Q: What is the starting design, and how does it sit?

A: It is an 83-residue minibinder against a leucine-rich repeat-containing N-terminal plant-type domain-containing protein from Ceratopteris richardii. The structures and outcomes here come from computation, with nothing measured.

Q: The target sequence is: MNPSLFFILILGPWCFGNFASATESESLLKVMEAWKANFSSWVGDNPCSGWERVTCDSLGRVIELNLSNAGIVGPVPANLVDLKYLTLLDLSNPRYNPGPLWNAVSGDLAGLEGLTNLQYLDVSFNNITLDSFPSAVFKLTNLVTMRIDNLRIGGPLPKELLNLTKLEKM

The starting binder is: SAIEEGIDKLLEWLAKNPPLIRSVRLERDKNGRRVFIIGFYNDDEDYDFDELEELMKKAGYEPDYEVEDAEPNEVWFVKDLDN

Here is the predicted structure of the unmutated complex.
């Protein structure tokens, strides 16, 4: 009998709690690497202990990520969805006074697909130019607040837009 | 359903009047009502907002023309969550 397999099965629930926190720190660091940013406070393996721009719940899970005016560049990385408990994501810029910390988020926001607990999304002033509305956003049916500004979108809006407007009372 | 018919009519309206969309916002106002805000660029002055208003009413939204902080070329639609 493999003792390592037995050890893993018995400790599974306890390891899940600790493993989830360590996984979120690894995911956050990879996301920031893809977005070409880093923060000096992001040290160690617990994002709930001193990491600026990160807010956690009482179970030590990352629930808010505030990257407003954070100097991030590029499309939303696919591994952002590893933050499964995320309820707030702020990628916005100030309306005026561009500076070296302005975000340059790009692409169709497909990397947001799967953040199903998200309630607040702000991508304002990132100068997103697309030939169709970013469909991943409309799958985020728990959104209470959504701000996408400085768009240049041609073509028809998809039917999924009304997913954000009609299912509030279930 | 009436809601699905409203969605289809909204899509037909947008296909006839393909606006250059500047912004889309979903918020709560000070009274807790759901607010849907669509912003357009200024150079699209020919839109028939009466038809858009009618379609949004079928989705349960009423227009709000008295918003003091509305940006130019925004249309505000509100839905009472208690209904």
């Amino acid at each position: 009998m493999n003792p390592s397999l037995f050890f893993i099965l018995i400790l599974g629930p306890w390891c899940f709690g600790n493993f989830a926190s360590a996984t979120e720190s690894e995911s956050l660091l990879k996301v920031m690497e893809a977005w070409k940013a880093n923060f000096s406070s992001w040290v160690g393996d617990n994002p709930c202990s001193g990491w600026e721009r990160v807010t956690c719940d009482s179970l030590g899970r990352v629930i808010e990520l505030n990257l407003s005016n954070a100097g991030i560049v590029g499309p939303v990385p696919a591994n952002l969805v590893d933050l499964k408990y995320l309820t707030l994501l702020d990628l916005s810029n100030p309306r005026y006074n561009p500076g070296p910390l302005w975000n340059a988020v790009s692409g169709d926001l497909a990397g947001l697909e799967g953040l199903t607990n998200l309630q607040y999304l702000d991508v304002s002033f990132n100068n997103i130019t697309l030939d169709s509305f970013p469909s991943a956003v409309f799958k985020l049916t728990n959104l209470v607040t959504m701000r996408i500004d400085n768009l240049r979108i041609g073509g028809p809006l998809p039917k999924e837009l009304l997913n954000l407007t009609k299912l509030e009372k279930m | 359903s009436a809601i699905e018919e409203g969605i289809d009519k909204l899509l037909e309206w947008l296909a006839k009047n393909p606006p250059l969309i500047r912004s889309v916002r979903l918020e709560r106002d000070k009274n807790g009502r759901r607010v849907f805000i669509i912003g357009f660029y200024n150079d699209d002055e020919d839109y028939d907002f009466d038809e858009l208003e009618e379609l949004m009413k079928k989705a349960g939204y009423e227009p709000d023309y008295e918003v003091e902080d509305a940006e130019p070329n925004e249309v505000w639609f509100v839905k009472d969550l208690d209904n």

Where do they meet?

A: The binder's first strand pairs with the target's backbone from Met146 to Ile153, while its first helix rests against the target around Lys159 and Leu162. Residues numbered above 83 always belong to the target.

Q: Take Val24 to Leu with Glu27 to Asn. In the first strand, Val24 contacts target Phe133 and Met146, and Glu27 forms a salt bridge with Arg147. Is predicted binding diminished?

A: Yes, diminished, with no reliable pose. Asparagine cannot keep the salt bridge, though either edit could be responsible.

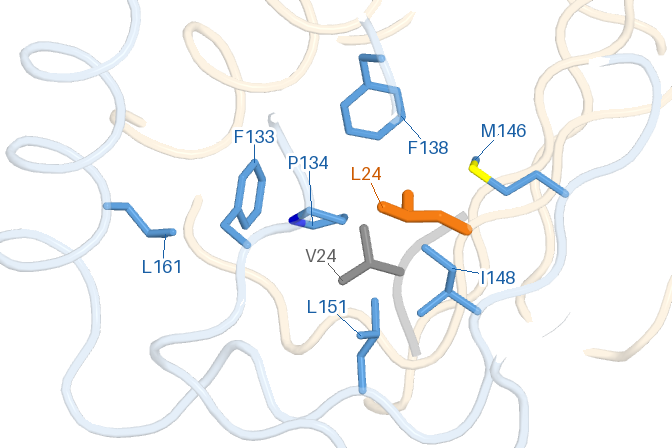
Val24 to Leu near target Phe133 and Met146, with the old side chain gray, the new orange and target residues blue. Throughout, dashed lines are the polar contacts of just the one model drawn; the text follows the consensus of the predictions, so the two can differ.

Q: Next are Leu11 to Phe and Arg22 to Lys. Helical Leu11 touches target Pro158 and Lys159; Arg22's backbone bonds to Asn150 and Leu151. Gain, loss or no change?

A: Essentially no predicted change. Phe11 meets Lys159 and Leu161, and Lys22 keeps the backbone bonds, which need no particular side chain.

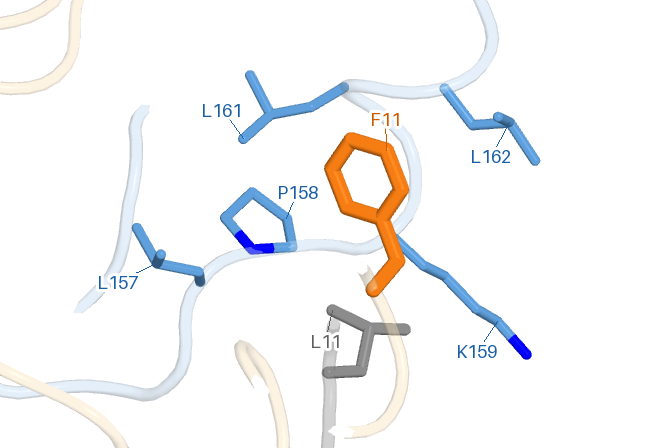
Leu11 to Phe near target Pro158, Lys159 and Leu161.

Q: Asp8 grazes target Lys159, and Arg34, in the second strand, hydrogen-bonds to Val144's backbone. Would Asp8 to Ser with Arg34 to Phe be expected to raise or lower binding?

A: Lower it, most likely, and the pose is uncertain. Phenylalanine cannot make that hydrogen bond, but its effect isn't isolated.

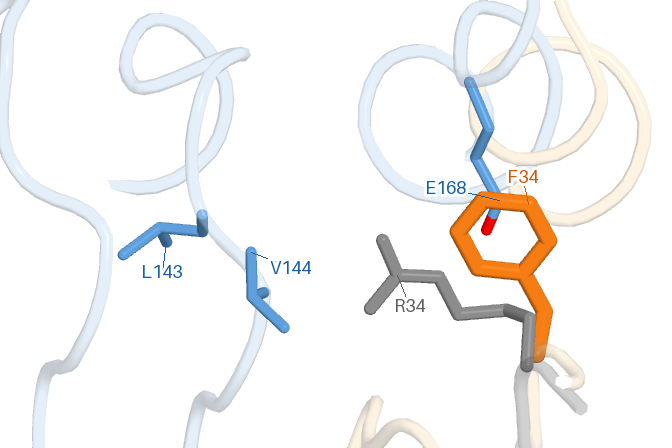
Arg34 to Phe, overlaid on the parent pose, near target Val144 and Glu168.

Q: What's the verdict on Arg28 to Lys with Arg34 to Asp? Both arginines contact target Val144.

A: Unfavourable, with weaker predicted binding and no dependable pose. Two losses involving Arg34 suggest that its length or positive charge matters.

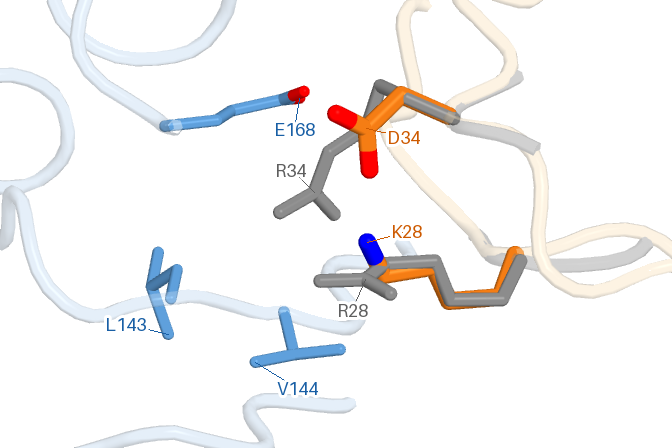
Arg34 to Asp and Arg28 to Lys, overlaid on the parent pose, near target Val144 and Glu168.

Q: Now Val24 to Leu comes with Trp76 to Phe. Val24 lies against target Phe133 and Met146; Trp76, in the third strand, has no lasting target contact. Is predicted binding diminished?

A: No; it is enhanced, and this candidate becomes the parent sequence. The pose shifts, binder Phe36 leaves Leu161, and Leu24 reaches Phe133, Phe138 and Leu151. Leucine may fill that hydrophobic patch better, although Phe76, still without steady contact, could help indirectly. The earlier loss now points toward Glu27 to Asn.

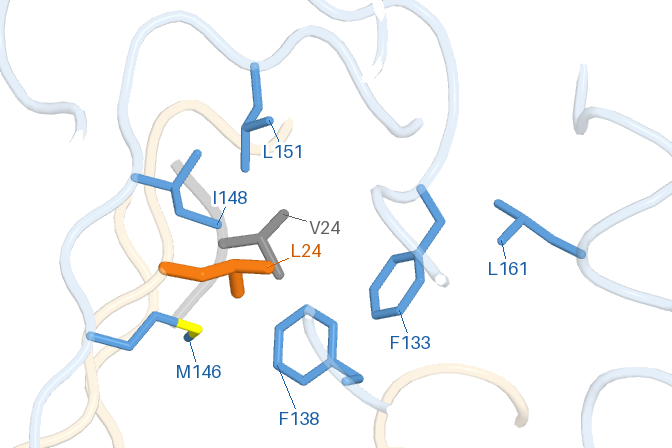
Val24 to Leu among target Phe133, Phe138 and Leu151.

Q: Helical Leu14 brushes target Ile153 and Leu157, and loop residue Pro19 brushes Ile153 to Gly155. Gain, loss or no change from Leu14 to Met with Pro19 to Thr?

A: A large predicted loss, leaving no reliable pose. Such light contacts don't explain it.

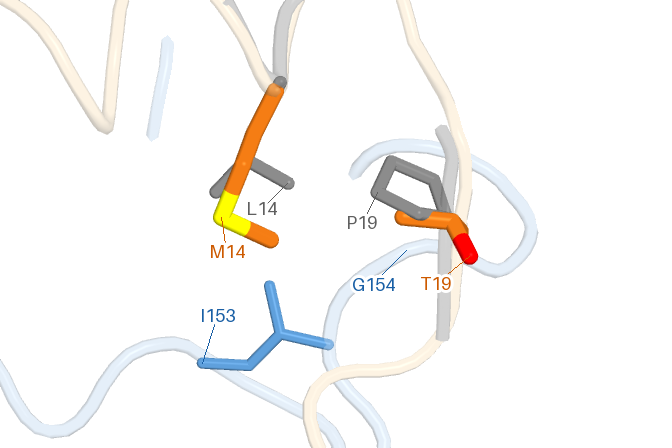
Leu14 to Met and Pro19 to Thr, overlaid on the parent pose, near target Ile153 and Gly154.

Q: Glu4 skims target Lys169, while Leu24 occupies the hydrophobic patch. Would Glu4 to Leu with Leu24 to Tyr be expected to raise or lower binding?

A: Lower it sharply, with the placement unresolved. Tyrosine may be too bulky or polar for the patch, though Leu4 could contribute.

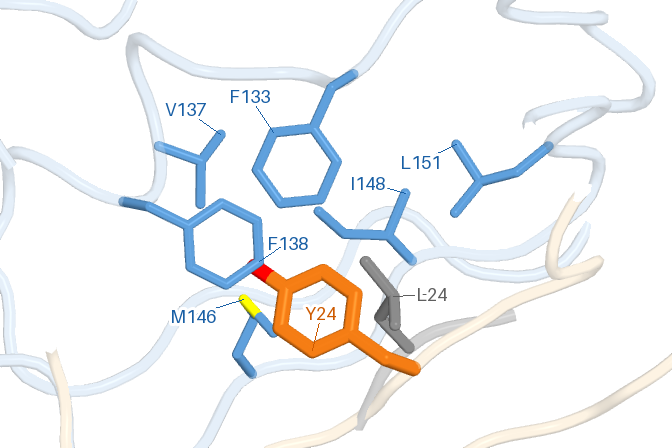
Leu24 to Tyr, overlaid on the parent pose, near target Phe133, Phe138 and Leu151.

Q: What's the verdict on Arg25 to Glu with Glu27 to Ser? Arg25 lies against target Arg147 despite their like charges, and Glu27 forms a salt bridge with it.

A: Strongly unfavourable for predicted binding, and no convincing pose emerges. Moving the negative charge to position 25 apparently fails to compensate for removing Glu27.

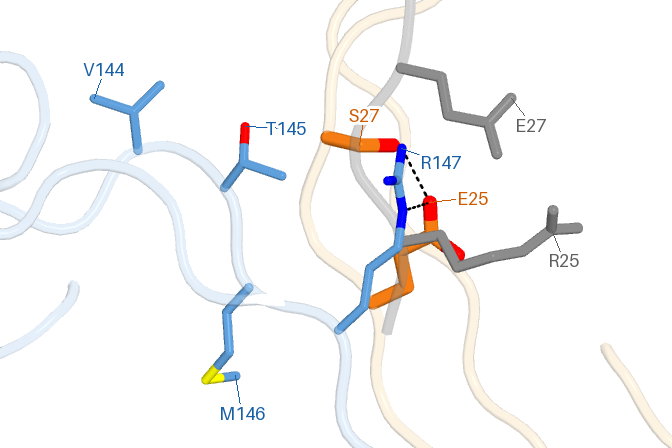
Arg25 to Glu and Glu27 to Ser near target Thr145 and Arg147.

Q: Consider Asp8 to Asn with Pro19 to Val. Asp8 now grazes target Leu167, and Pro19 grazes Ile153 to Gly155. Is predicted binding diminished?

A: No, it is about the same, though the pose differs. Asn8 brushes Leu162 and Val19 has no steady contact. Neither original residue seems essential here.

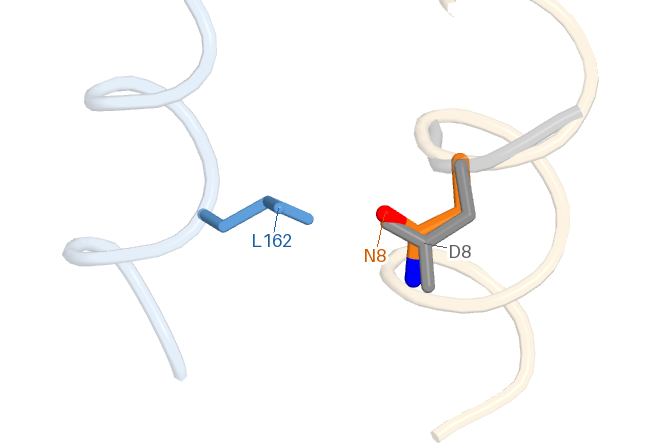
Asp8 to Asn near target Leu162, with the old binder overlaid on the new pose.

Q: Leu20 lightly touches target Arg152 to Gly155, and Arg25 rests on Arg147. Gain, loss or no change from Leu20 to Val with Arg25 to Met?

A: No real predicted change, so the parent sequence stays. In a shifted pose, Val20 meets Arg152 and Met25 keeps the Arg147 contact. Removing the like charge brings no evident benefit in this pairing.

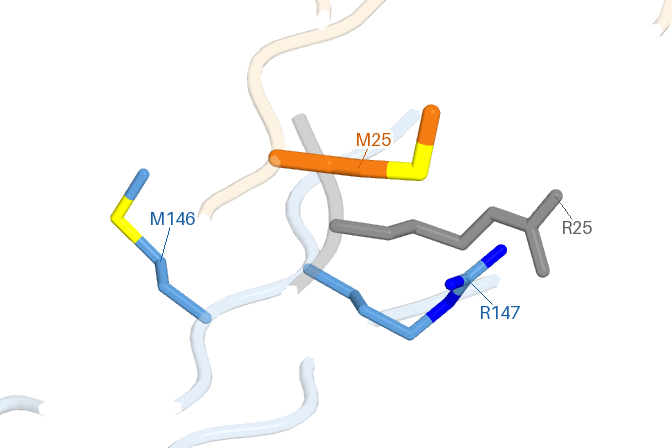
Arg25 to Met near target Met146 and Arg147.

Q: Leu26 sits against target Leu143, Val144 and Met146; Tyr41, in the second strand, touches Leu151 and bonds to its backbone. Would Leu26 to Ser with Tyr41 to Leu be expected to raise or lower binding?

A: Lower it greatly, with no dependable pose. Serine gives up hydrophobic bulk and leucine lacks tyrosine's hydroxyl; either could matter.

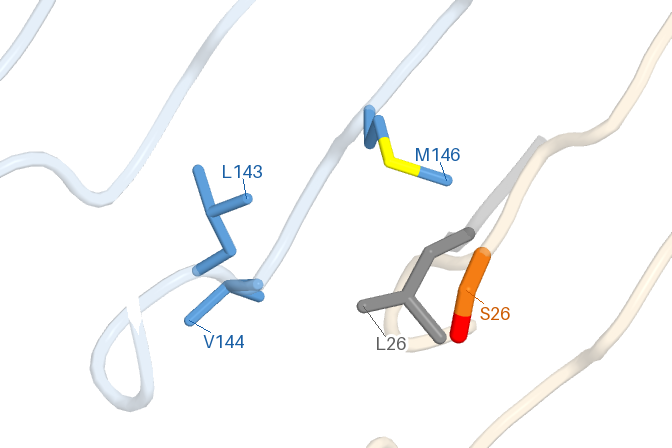
Leu26 to Ser, overlaid on the parent pose, near target Leu143, Val144 and Met146.

Q: What's the verdict on Ser23 to Glu with Arg34 to Tyr? Ser23 touches target Asp149, while Arg34 currently has no steady target contact.

A: Unfavourable, with much weaker predicted binding and an uncertain pose. Glu23 would probably repel Asp149. Arg34 is again replaced in a losing candidate, though its contacts here offer no explanation.

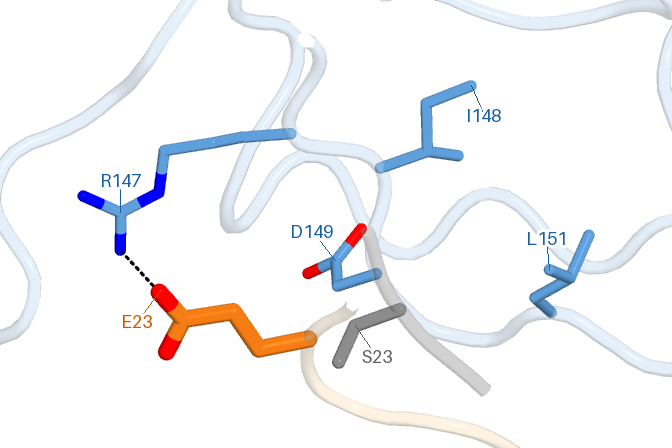
Ser23 to Glu near target Arg147 and Asp149.

Q: Take Arg22 to Lys with Leu26 to Ile. Arg22 bonds through its backbone to target Asn150 and Leu151; Leu26 contacts Leu143, Val144 and Met146. Is predicted binding diminished?

A: Yes, diminished, without a reliable pose. Lys22 was tolerated earlier, so suspicion falls on Ile26, whose branching near the backbone may fit poorly.

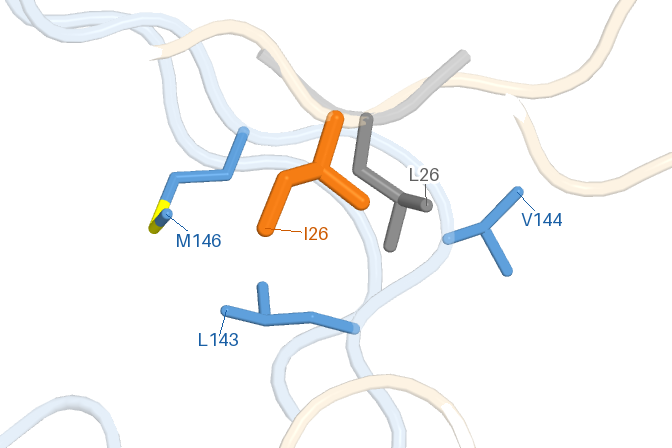
Leu26 to Ile near target Leu143, Val144 and Met146.

Q: Leu20 skims target Arg152 to Gly155, and Arg22 pairs with Asn150 and Leu151. Gain, loss or no change from Leu20 to Glu with Arg22 to Leu?

A: A large predicted gain, making this the parent sequence. Leu22 keeps the backbone bonds and adds contact with Leu157, while Glu20 only brushes Leu151 and Arg152. The pose shifts: binder Asp8 gains a salt bridge with Lys159, though Leu24 leaves Phe138 and Leu151. A nonpolar residue at 22 plausibly suits this surface, but neither edit is isolated.

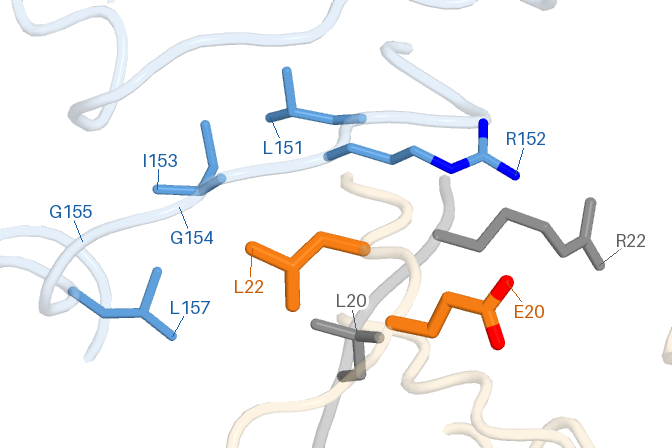
Arg22 to Leu and Leu20 to Glu near target Leu151, Arg152 and Leu157.

Q: Leu14 grazes target Leu157, and Ile21 lies against Asn150 and Arg152. Would Leu14 to Tyr with Ile21 to Ser be expected to raise or lower binding?

A: Raise it, most likely, and both edits join the parent sequence. Tyr14 presses against Leu157, Ser21 hydrogen-bonds to Asn150, and Leu22 moves onto Ile153. The broad ring and the small polar side chain may each suit their neighbours.

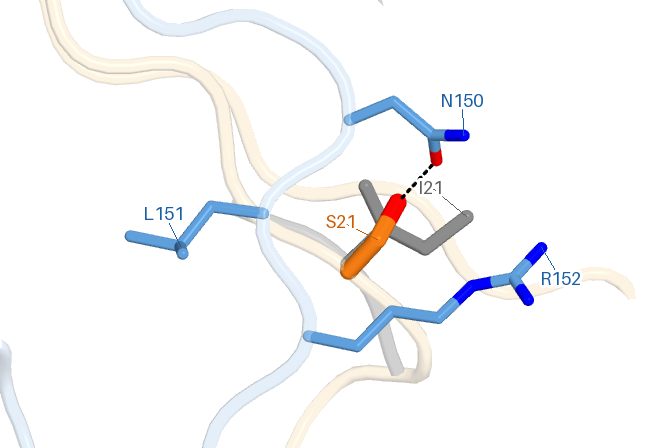
Ile21 to Ser near target Asn150 and Arg152.

Q: What's the verdict on Leu22 to Gly with Phe36 to Leu? Leu22 touches target Ile153, and Phe36, in the second strand, contacts Leu161, Leu164 and Leu167.

A: Unfavourable, with far weaker predicted binding. Gly22 retains the backbone bonds but loses Ile153, Leu36 meets Phe138 instead, and Ser21 loses Asn150. Strand pairing alone seems insufficient without those hydrophobic side chains.

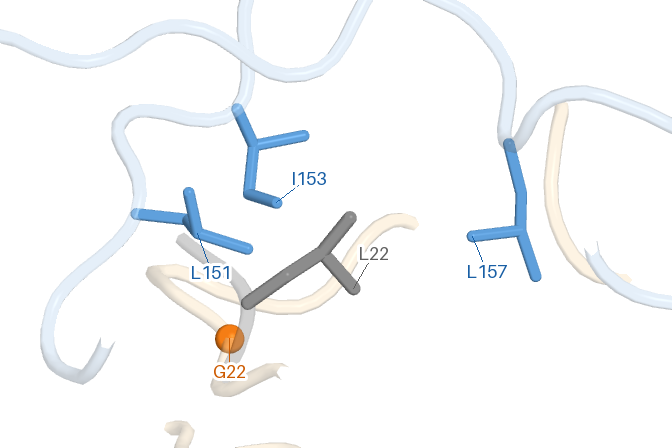
Leu22 to Gly near target Leu151, Ile153 and Leu157.

Q: Which design is best overall?

A: The one carrying Tyr14, Glu20, Ser21, Leu22, Leu24 and Phe76, with a confidently modelled interface and far better predicted binding than the start.

Its sequence is: SAIEEGIDKLLEWYAKNPPESLSLRLERDKNGRRVFIIGFYNDDEDYDFDELEELMKKAGYEPDYEVEDAEPNEVFFVKDLDN

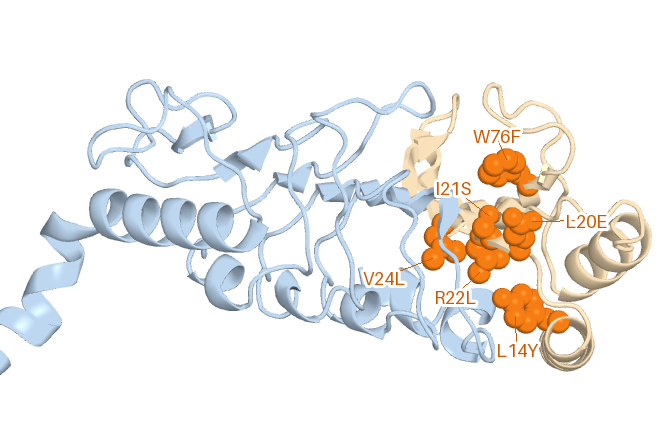
The final complex, with the target pale blue, the binder pale orange and changed side chains as orange spheres.

Q: What does this target want from a binder?

A: The predictions favor a strand paired with target Met146 to Leu151, with leucines at binder positions 22, 24 and 26 covering Ile153, Phe133 and Leu143 respectively. Between them, small polar Ser21 and Ser23 bond to Asn150 and Asp149. Binder Ile7, Leu11, Tyr14 and Phe36 cover the leucine-rich surface from Leu157 to Leu167, while acidic Glu4 and Asp8 meet Lys159, and Asp69 and Glu71 meet Arg95.

Since edits came in pairs, individual preferences remain inferences. The predictions favor keeping Glu27 and Arg34, and avoiding an acid at 23, tyrosine at 24, serine or isoleucine at 26, and smaller side chains at both 22 and 36.